The target was a bacterial thioredoxin-dependent peroxiredoxin.

Target sequence: MSAIGTPAPEFTLTTKDGGTRSLAEYRGAPLVIVFFPFAFSPVCTDELCHLQDHTDTFEQFGASVVCISADSHYCLDAFARQESYDFELLSDRWPQAEVSRAYGVFDEREGCSLRHTVTVDAEGVIRDVSRAEMTEPREWDRLHDVLADLTRS

Starting minibinder sequence: SEAERERRRRELANVAKAQLEAWIFRYRAFRASDDEDDQAVAADLRETIARIWARHRDIIYEFNGSDRFIDEVLEVLAD

Predicted starting complex, target first:
Amino acid sequence: MSAIGTPAPEFTLTTKDGGTRSLAEYRGAPLVIVFFPFAFSPVCTDELCHLQDHTDTFEQFGASVVCISADSHYCLDAFARQESYDFELLSDRWPQAEVSRAYGVFDEREGCSLRHTVTVDAEGVIRDVSRAEMTEPREWDRLHDVLADLTRS
Amino acid sequence: SEAERERRRRELANVAKAQLEAWIFRYRAFRASDDEDDQAVAADLRETIARIWARHRDIIYEFNGSDRFIDEVLEVLAD
């Protein structure tokens, strides 16, 4: 499990359209990384819909949001089109969910990323980690407080 | 307690079944498409269905196992 106060593990992941996105591209502003288990699952679909409803919070603090799963980019593209999500979805499928493993959020038994939310500051340092159990909702309201603390001046 | 463990296992079975039902529905739609990208989605969904079924089938049989649902899963895996 990634430790608060340490550098976020680097990544370069496949975007839903087959391109790439790296952690370094988010420097200069807060980044919220939302790991989720499976595209098209009822729980994940509903959770990402609720995440979409919190867009004002991200805009308020100038923060970016990325959602990461071990689904293929084909699945993520189809998922995003069906649900019309505005935030970026990144595939950790290849070579074997190495980014989810580096963040300590890969479930070996299920073969998927756990429901963790990792908040990274403008310098690339982990400032918050939260986890939701399989049957629990994520607490998106807590994210407001985290981002407020990061951007206080 | 034994009652708490039983409740958690039933919840897991319910969640796993709901996930499989949603993926089977999507699989059939993408599998029926002539689009190459949709066929890739169908293939990935089938892989996920197979893995999650293998992990959870015992508790699904125990708590949720209608012959109809089980037949649907096995149909997809044989496709």
């Amino acid at each position: 499990m990634s430790a608060i106060g340490t550098p976020a593990p680097e990544f370069t992941l496949t975007t839903k359209d087959g391109g790439t996105r790296s952690l370094a591209e988010y420097r200069g502003a807060p980044l919220v990384i939302v790991f989720f288990p499976f595209a098209f699952s009822p729980v994940c679909t509903d959770e990402l819909c609720h995440l979409q409803d919190h867009t004002d919070t991200f805009e308020q603090f100038g923060a970016s949001v990325v959602c990461i799963s071990a689904d293929s980019h084909y699945c993520l593209d189809a998922f995003a089109r069906q649900e019309s999500y505005d935030f970026e979805l990144l595939s950790d499928r290849w070579p074997q969910a190495e980014v989810s493993r580096a963040y300590g959020v890969f479930d070996e038994r299920e073969g998927c990323s756990l429901r963790h939310t990792v908040t990274v500051d403008a310098e690339g340092v982990i400032r918050d980690v939260s986890r939701a159990e399989m049957t629990e909702p994520r607490e998106w309201d807590r994210l407001h407080d985290v981002l407020a603390d990061l951007t206080r001046s | 307690s034994e009652a708490e463990r039983e409740r958690r296992r039933r919840e897991l079975a319910n969640v796993a079944k709901a996930q499989l039902e949603a993926w089977i529905f999507r699989y059939r739609a993408f599998r029926a498409s002539d689009d190459e990208d949709d066929q890739a989605v169908a293939a990935d969904l089938r892989e996920t269905i197979a893995r999650i079924w293998a992990r959870h089938r015992d508790i699904i049989y125990e708590f949720n196992g209608s012959d109809r649902f089980i037949d649907e899963v096995l149909e997809v895996l044989a496709d």

All structures and binding effects described here were predicted by computation, and none was measured in the laboratory.

Round 1 introduced L45V into the starting design, the first incumbent, and the variant was predicted to be much the weaker binder. L45, in the binder's second helix, had only grazed target F40, and with valine no reliable complex could be modelled. Valine is shorter and less suited to a helix, so it may have left a gap or disturbed the fold, but so marginal a contact did not explain the size of the loss. The edit was discarded.

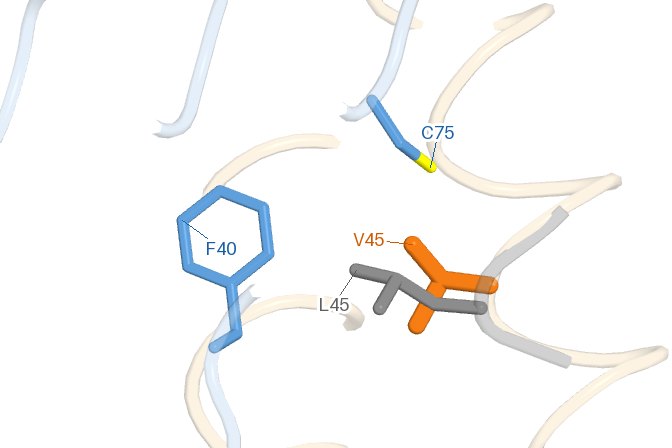
L45V near target F40 and C75, with the variant overlaid on the earlier pose, the old side chain in gray, the new one in orange and target residues in blue. Here and below, any dashes link polar atoms that lie close in one sampled model; the text follows the consensus of the predictions, so the two can differ.

In round 2, E11K and R55D together greatly weakened the predicted association relative to the incumbent. Binder E11, in the first helix, had brushed target T135. Binder R55, in the second, had formed a salt bridge with target E110 while lying close to the like charge of target R109. The variant had no dependable placement on the target. Aspartate would have turned attraction to E110 into repulsion, a plausible cause, although the two charge reversals were not separated. Neither was kept.

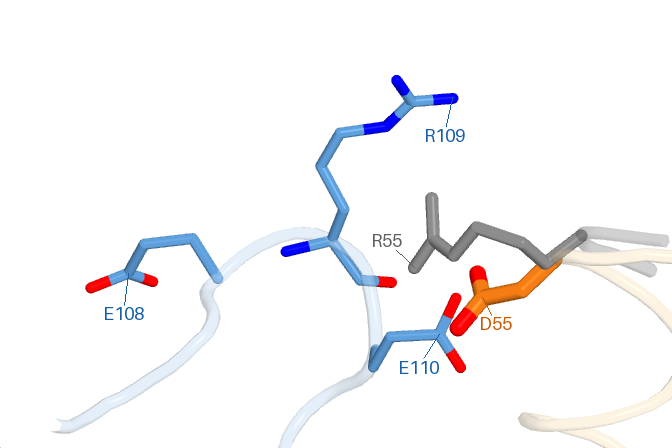
R55D beside target E108, R109 and E110, with the variant overlaid on the earlier pose.

D44A, applied in round 3, yielded a far looser binder by prediction. From the second helix, D44 had made a hydrogen bond to target S72, a salt bridge to target R93 and a contact with target C75. The alanine variant could not be docked with confidence, presumably because a methyl group could neither reach as far nor supply a polar partner. D44 was retained.

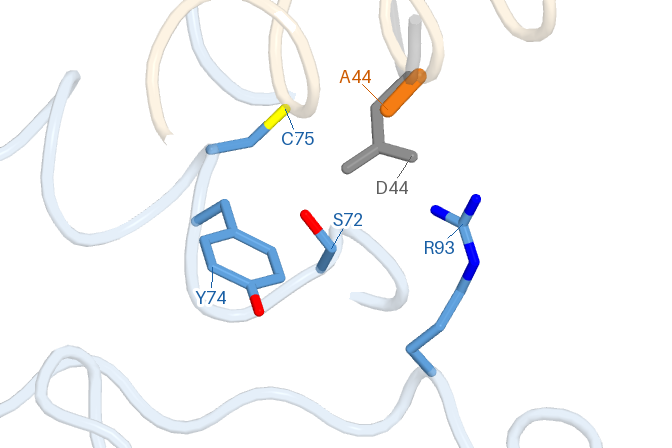
D44A among target S72, Y74, C75 and R93, with the variant overlaid on the earlier pose.

Round 4 combined R26I with R55V, and the computed outcome was a large gain over the incumbent. In the first helix, R26 had lain against target F40 and Q82 and hydrogen-bonded to the latter, whereas isoleucine kept only F40, an aromatic ring well suited to a hydrocarbon neighbor. Valine at binder position 55 gave up the salt bridge to target E110, but rested against target R109 and formed a backbone hydrogen bond with it. Binder I52 also gained contact with target E110, while binder F30 lost target F40. Relief of repulsion from R109 and a better nonpolar match to F40 could each have contributed. The double variant became the incumbent.

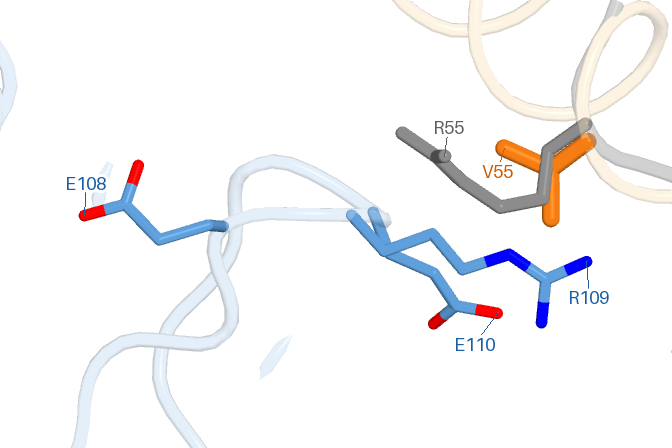
R55V beside target E108, R109 and E110.

D37S was evaluated in round 5, and the predicted effect on binding was neutral. Aspartate and serine at this second-helix position both lay against target Y74, which suggested that the contact did not need a negative charge. The incumbent was unchanged.

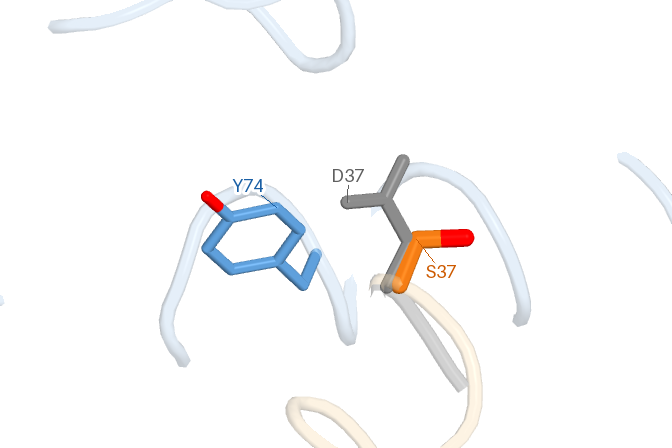
D37S next to target Y74.

In round 6, the variant bearing L12K and D44Y was predicted to bind about as well as the incumbent. Binder L12, in the first helix, had rested on target M134, but lysine found no stable partner, and binder E11 lost target T135. Tyrosine at position 44 gave up the hydrogen bond to target S72 and the salt bridge to target R93. It instead hydrogen-bonded to target D71 and lay against D71, S72 and C75. The salt bridge was thus apparently dispensable when a larger polar side chain supplied other contacts, although a gain from one edit may have masked a loss from the other. Neither was adopted.

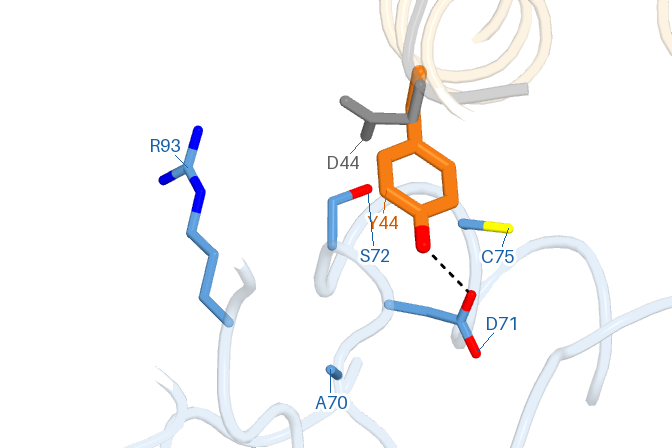
D44Y among target A70, D71, S72, C75 and R93.

In round 7, E11D left the modelled association essentially unaltered. The glutamate had touched target T135 in the incumbent, and the shorter aspartate only skimmed target M134. With the charge preserved, that particular contact seemed to matter little. E11 stayed.

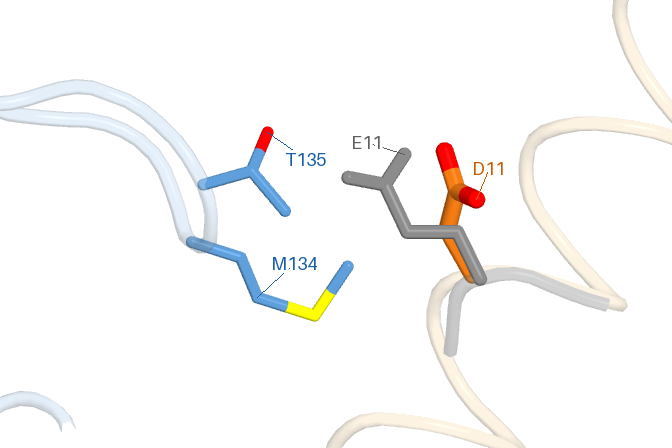
E11D near target M134 and T135.

W23V and H56Y, applied together in round 8, yielded a binder expected to be far looser. W23, in the binder's first helix, had nestled against target F38 and F40 and hydrogen-bonded to the backbone of target A39. H56, in the second helix, had hydrogen-bonded to target E110. No trustworthy bound arrangement emerged for the variant. Valine offers neither the broad ring nor the hydrogen-bond donor of tryptophan, making it the likelier cause, but the bulkier tyrosine may have added to the loss. Both edits were dropped.

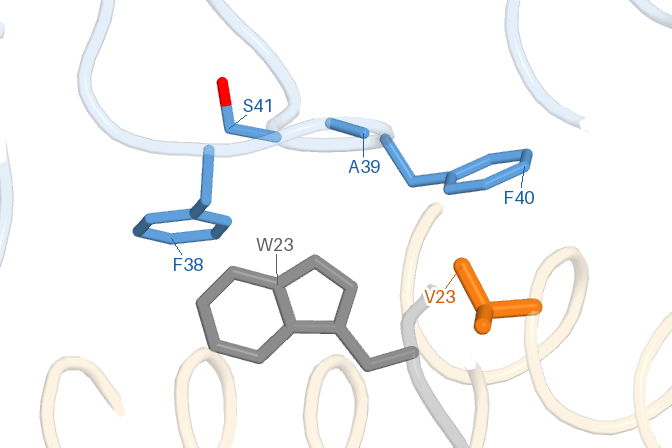
W23V beside target F38, A39, F40 and S41.

For D44N with V55D in round 9, the predicted outcome was a large loss. The variant's position on the target was uncertain, so no new contacts could be assigned. Asparagine removed the charge with which binder D44 had paired with target R93, without adding the reach of tyrosine. Aspartate replaced the valine that had rested on target R109 and brought a negative charge near target E110. Aspartate at position 55 had also accompanied the loss in round 2, although it was never tested alone. The incumbent was retained.

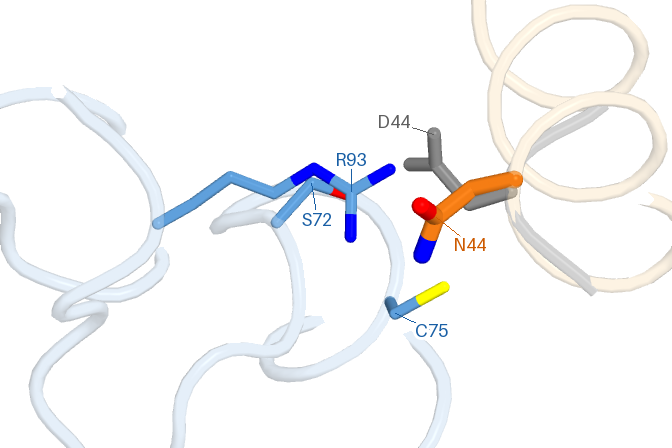
D44N near target S72, C75 and R93, with the variant overlaid on the earlier pose.

Q19N was evaluated in round 10, and the computed result was favorable. In the first helix, Q19 had made only glancing contact with target F38, S41 and P42, and asparagine remained just within reach of S41 and P42. In the other helix, binder R51 gained contact with target G111. The shorter amide may have let the binder settle slightly differently, but the local contacts did not account for the improvement. The variant became the incumbent, now carrying Q19N, R26I and R55V.

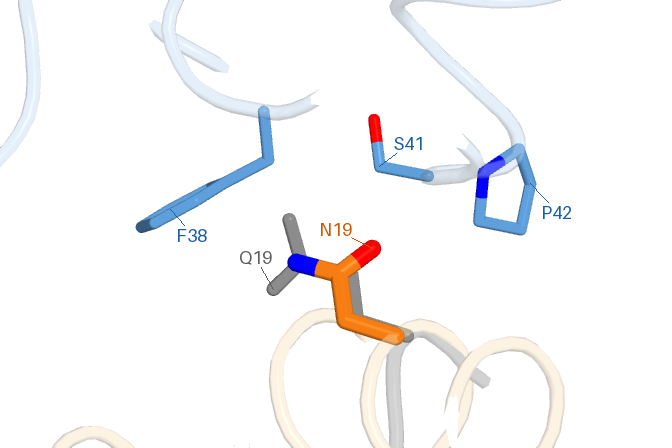
Q19N near target F38, S41 and P42.

In round 11, the E47F variant was predicted to be about as good a binder as the incumbent. E47, in the second helix, had formed a salt bridge with target R93, whereas phenylalanine made no lasting contact, and binder R51 lost target G111. The bridge seemed to contribute little, as is common for ion pairs exposed to water. The edit was not carried forward.

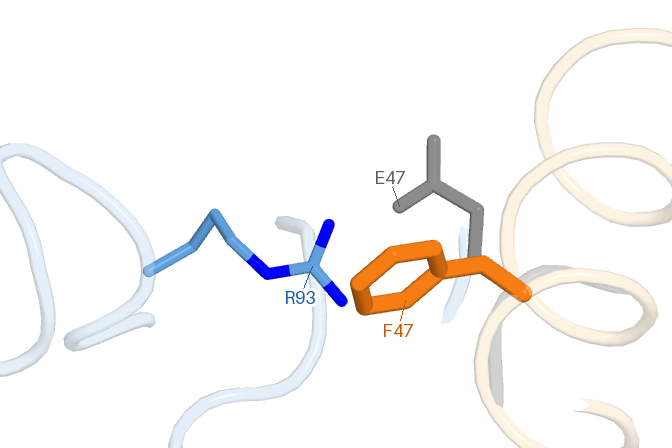
E47F near target R93.

In round 12, D37Y with I52M weakened the predicted association. Tyrosine at binder position 37 kept target Y74 and additionally reached target D77. Methionine at position 52, in the second helix, touched target F38 and E110 just as isoleucine had. Elsewhere, binder V41 lost target C75 and binder R51 lost its close fit against target E110. Either larger reach could have shifted the helix, and this round alone could not tell them apart. Both edits were discarded.

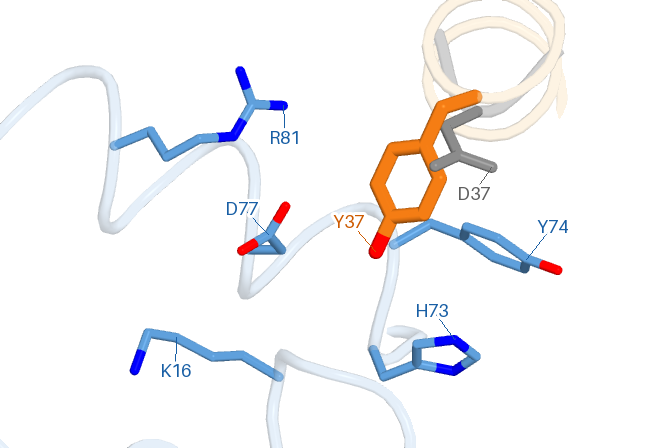
D37Y with target K16, H73, Y74, D77 and R81.

L45K and H56T, applied in round 13, yielded a much looser binder in the model. Binder L45 had lightly touched target F40 and C75, and binder H56 had hydrogen-bonded to target E110. The variant could not be placed reliably. Lysine brought a charge to a nonpolar patch, and threonine may have been too short to reach E110, so either could have been responsible. Together with round 1, the result suggested that leucine mattered more than its light contacts implied. Neither edit was kept.

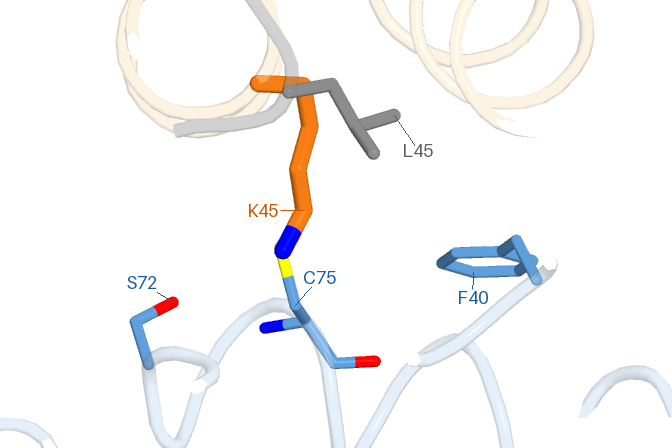
L45K near target F40, S72 and C75, with the variant overlaid on the earlier pose.

Round 14 paired D37S with I52M, and the computed outcome was a loss. Serine maintained the contact with target Y74, methionine maintained those with target F38 and E110, and binder R51 lost target G111. D37S alone had been neutral on an earlier incumbent, and both variants containing I52M fell behind, so methionine was the probable cause. The branched, less flexible isoleucine may have fitted F38 better, though the two residues had the same partners. The incumbent stood.

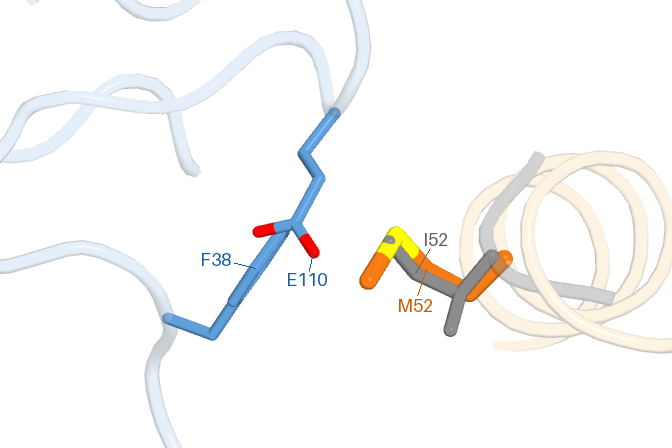
I52M beside target F38 and E110.

D37I was evaluated in round 15 and was predicted to be neutral. Isoleucine lay against target Y74 as aspartate had, while binder R51 again lost target G111. Position 37 thus accepted acidic, small polar and nonpolar side chains, and the R51 contact with G111 was evidently not decisive by itself. D37 was retained.

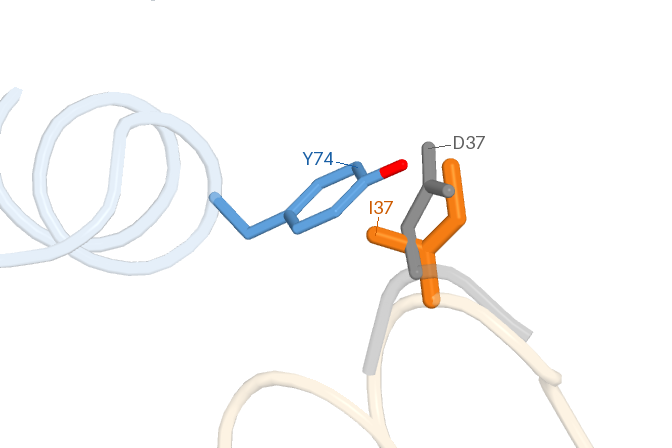
D37I next to target Y74.

In round 16, the variant with E11L and I26E was predicted to bind far more weakly than the incumbent. Binder E11 had only brushed target T135, while binder I26 had sat against target F40. No credible complex was obtained. A carboxylate beside the phenylalanine would have been costly to strip of water, which pointed to I26E. However, both variants lacking an acid at position 11 had now fared badly, so E11L could not be excluded. Both edits were rejected.

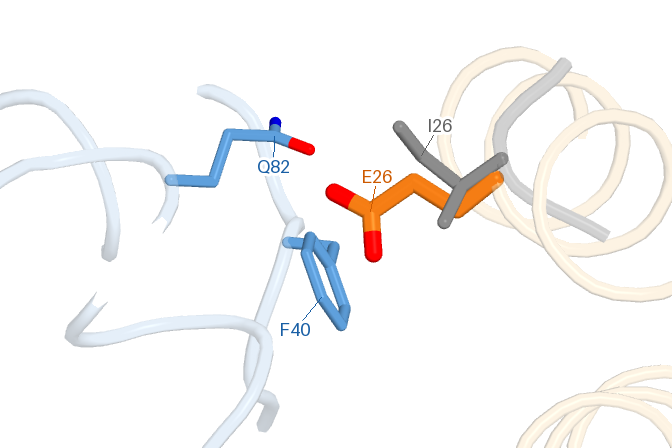
I26E near target F40 and Q82, with the variant overlaid on the earlier pose.

In round 17, A40Q strengthened the modelled association relative to the incumbent. Alanine and glutamine at this second-helix position both touched target Y74, but the longer side chain could plausibly cover more of the ring. Binder D44 came to rest against target S72, and binder L45 against target F40 and C75. Meanwhile, binder V41 lost target C75 and binder R51 lost its close fit against target E110. These shifts suggested a modest reseating of the helix. A40Q was carried forward into a new incumbent.

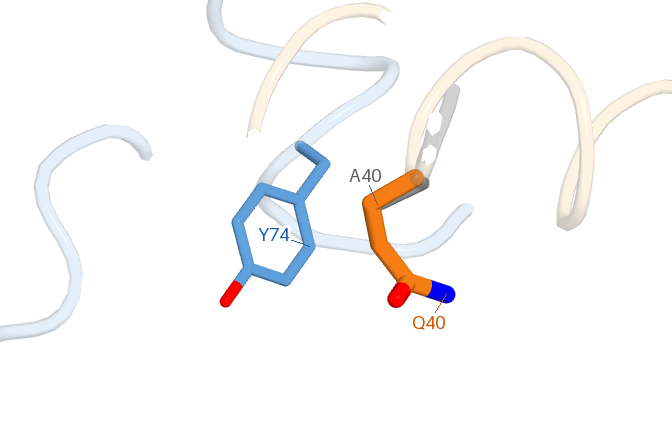
A40Q next to target Y74.

V15I, applied in round 18, yielded a binder predicted to be roughly equivalent to the incumbent. In the first helix, V15 had lain against target M134. Isoleucine kept that contact and extended to target T135, and binder E47 gained target W94. The added contacts brought no clear benefit, and the edit was not adopted.

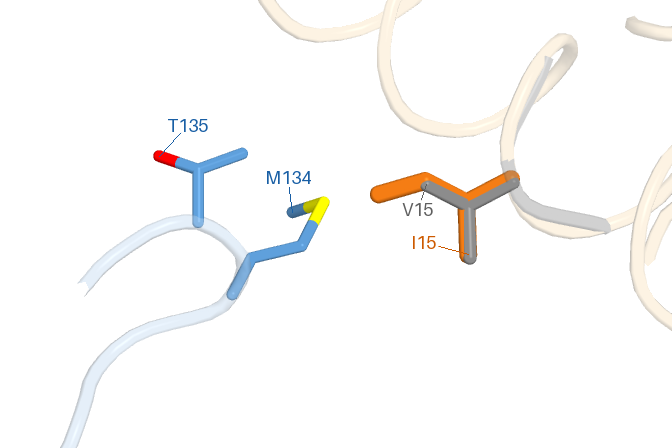
V15I beside target M134 and T135.

The best design overall was the round 17 variant, carrying Q19N, R26I, A40Q and R55V. Its interface was modelled with confidence, and it was predicted to bind far better than the starting design.

Final sequence: SEAERERRRRELANVAKANLEAWIFIYRAFRASDDEDDQQVAADLRETIARIWAVHRDIIYEFNGSDRFIDEVLEVLAD

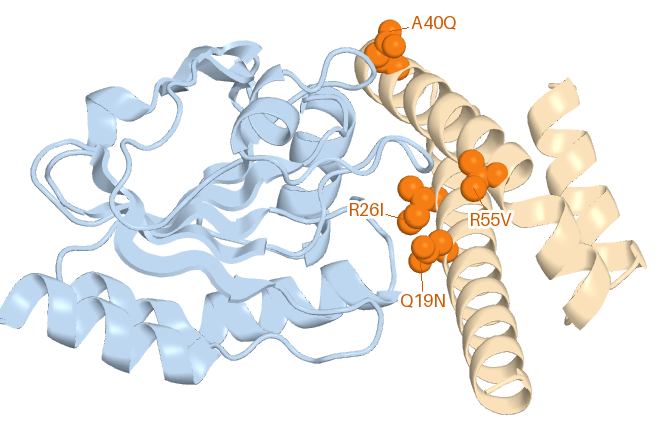
The whole final complex, with the target in pale blue, the binder in pale orange and the side chains that differ from the start as orange spheres.

The predictions favored nonpolar cover for target F38 and F40, provided by binder W23, I26, L45 and I52, with T48 alongside and W23 also hydrogen-bonding to the target A39 backbone. Around target Y74, they favored glutamine over alanine at binder position 40, next to V41, and tolerated several side chains at position 37. Position 44 appeared to need a side chain able to hydrogen-bond near target D71 and S72, such as aspartate or possibly tyrosine, while the shorter amide was preferred at position 19. The target loop from R109 to G111 was best met by an uncharged valine at position 55, with hydrogen bonds from binder R51 and H56. Binder E11, L12 and V15 covered target M134 and T135, where conservative edits changed little, and the salt bridge from binder E47 was expendable.

The predictions disfavored valine at binder position 45, alanine at 44 and probably methionine at 52. On the less certain evidence of paired edits, they also argued against shrinking W23, replacing H56, removing the acid at position 11, placing asparagine at 44, and introducing glutamate at 26, lysine at 45 or aspartate at 55.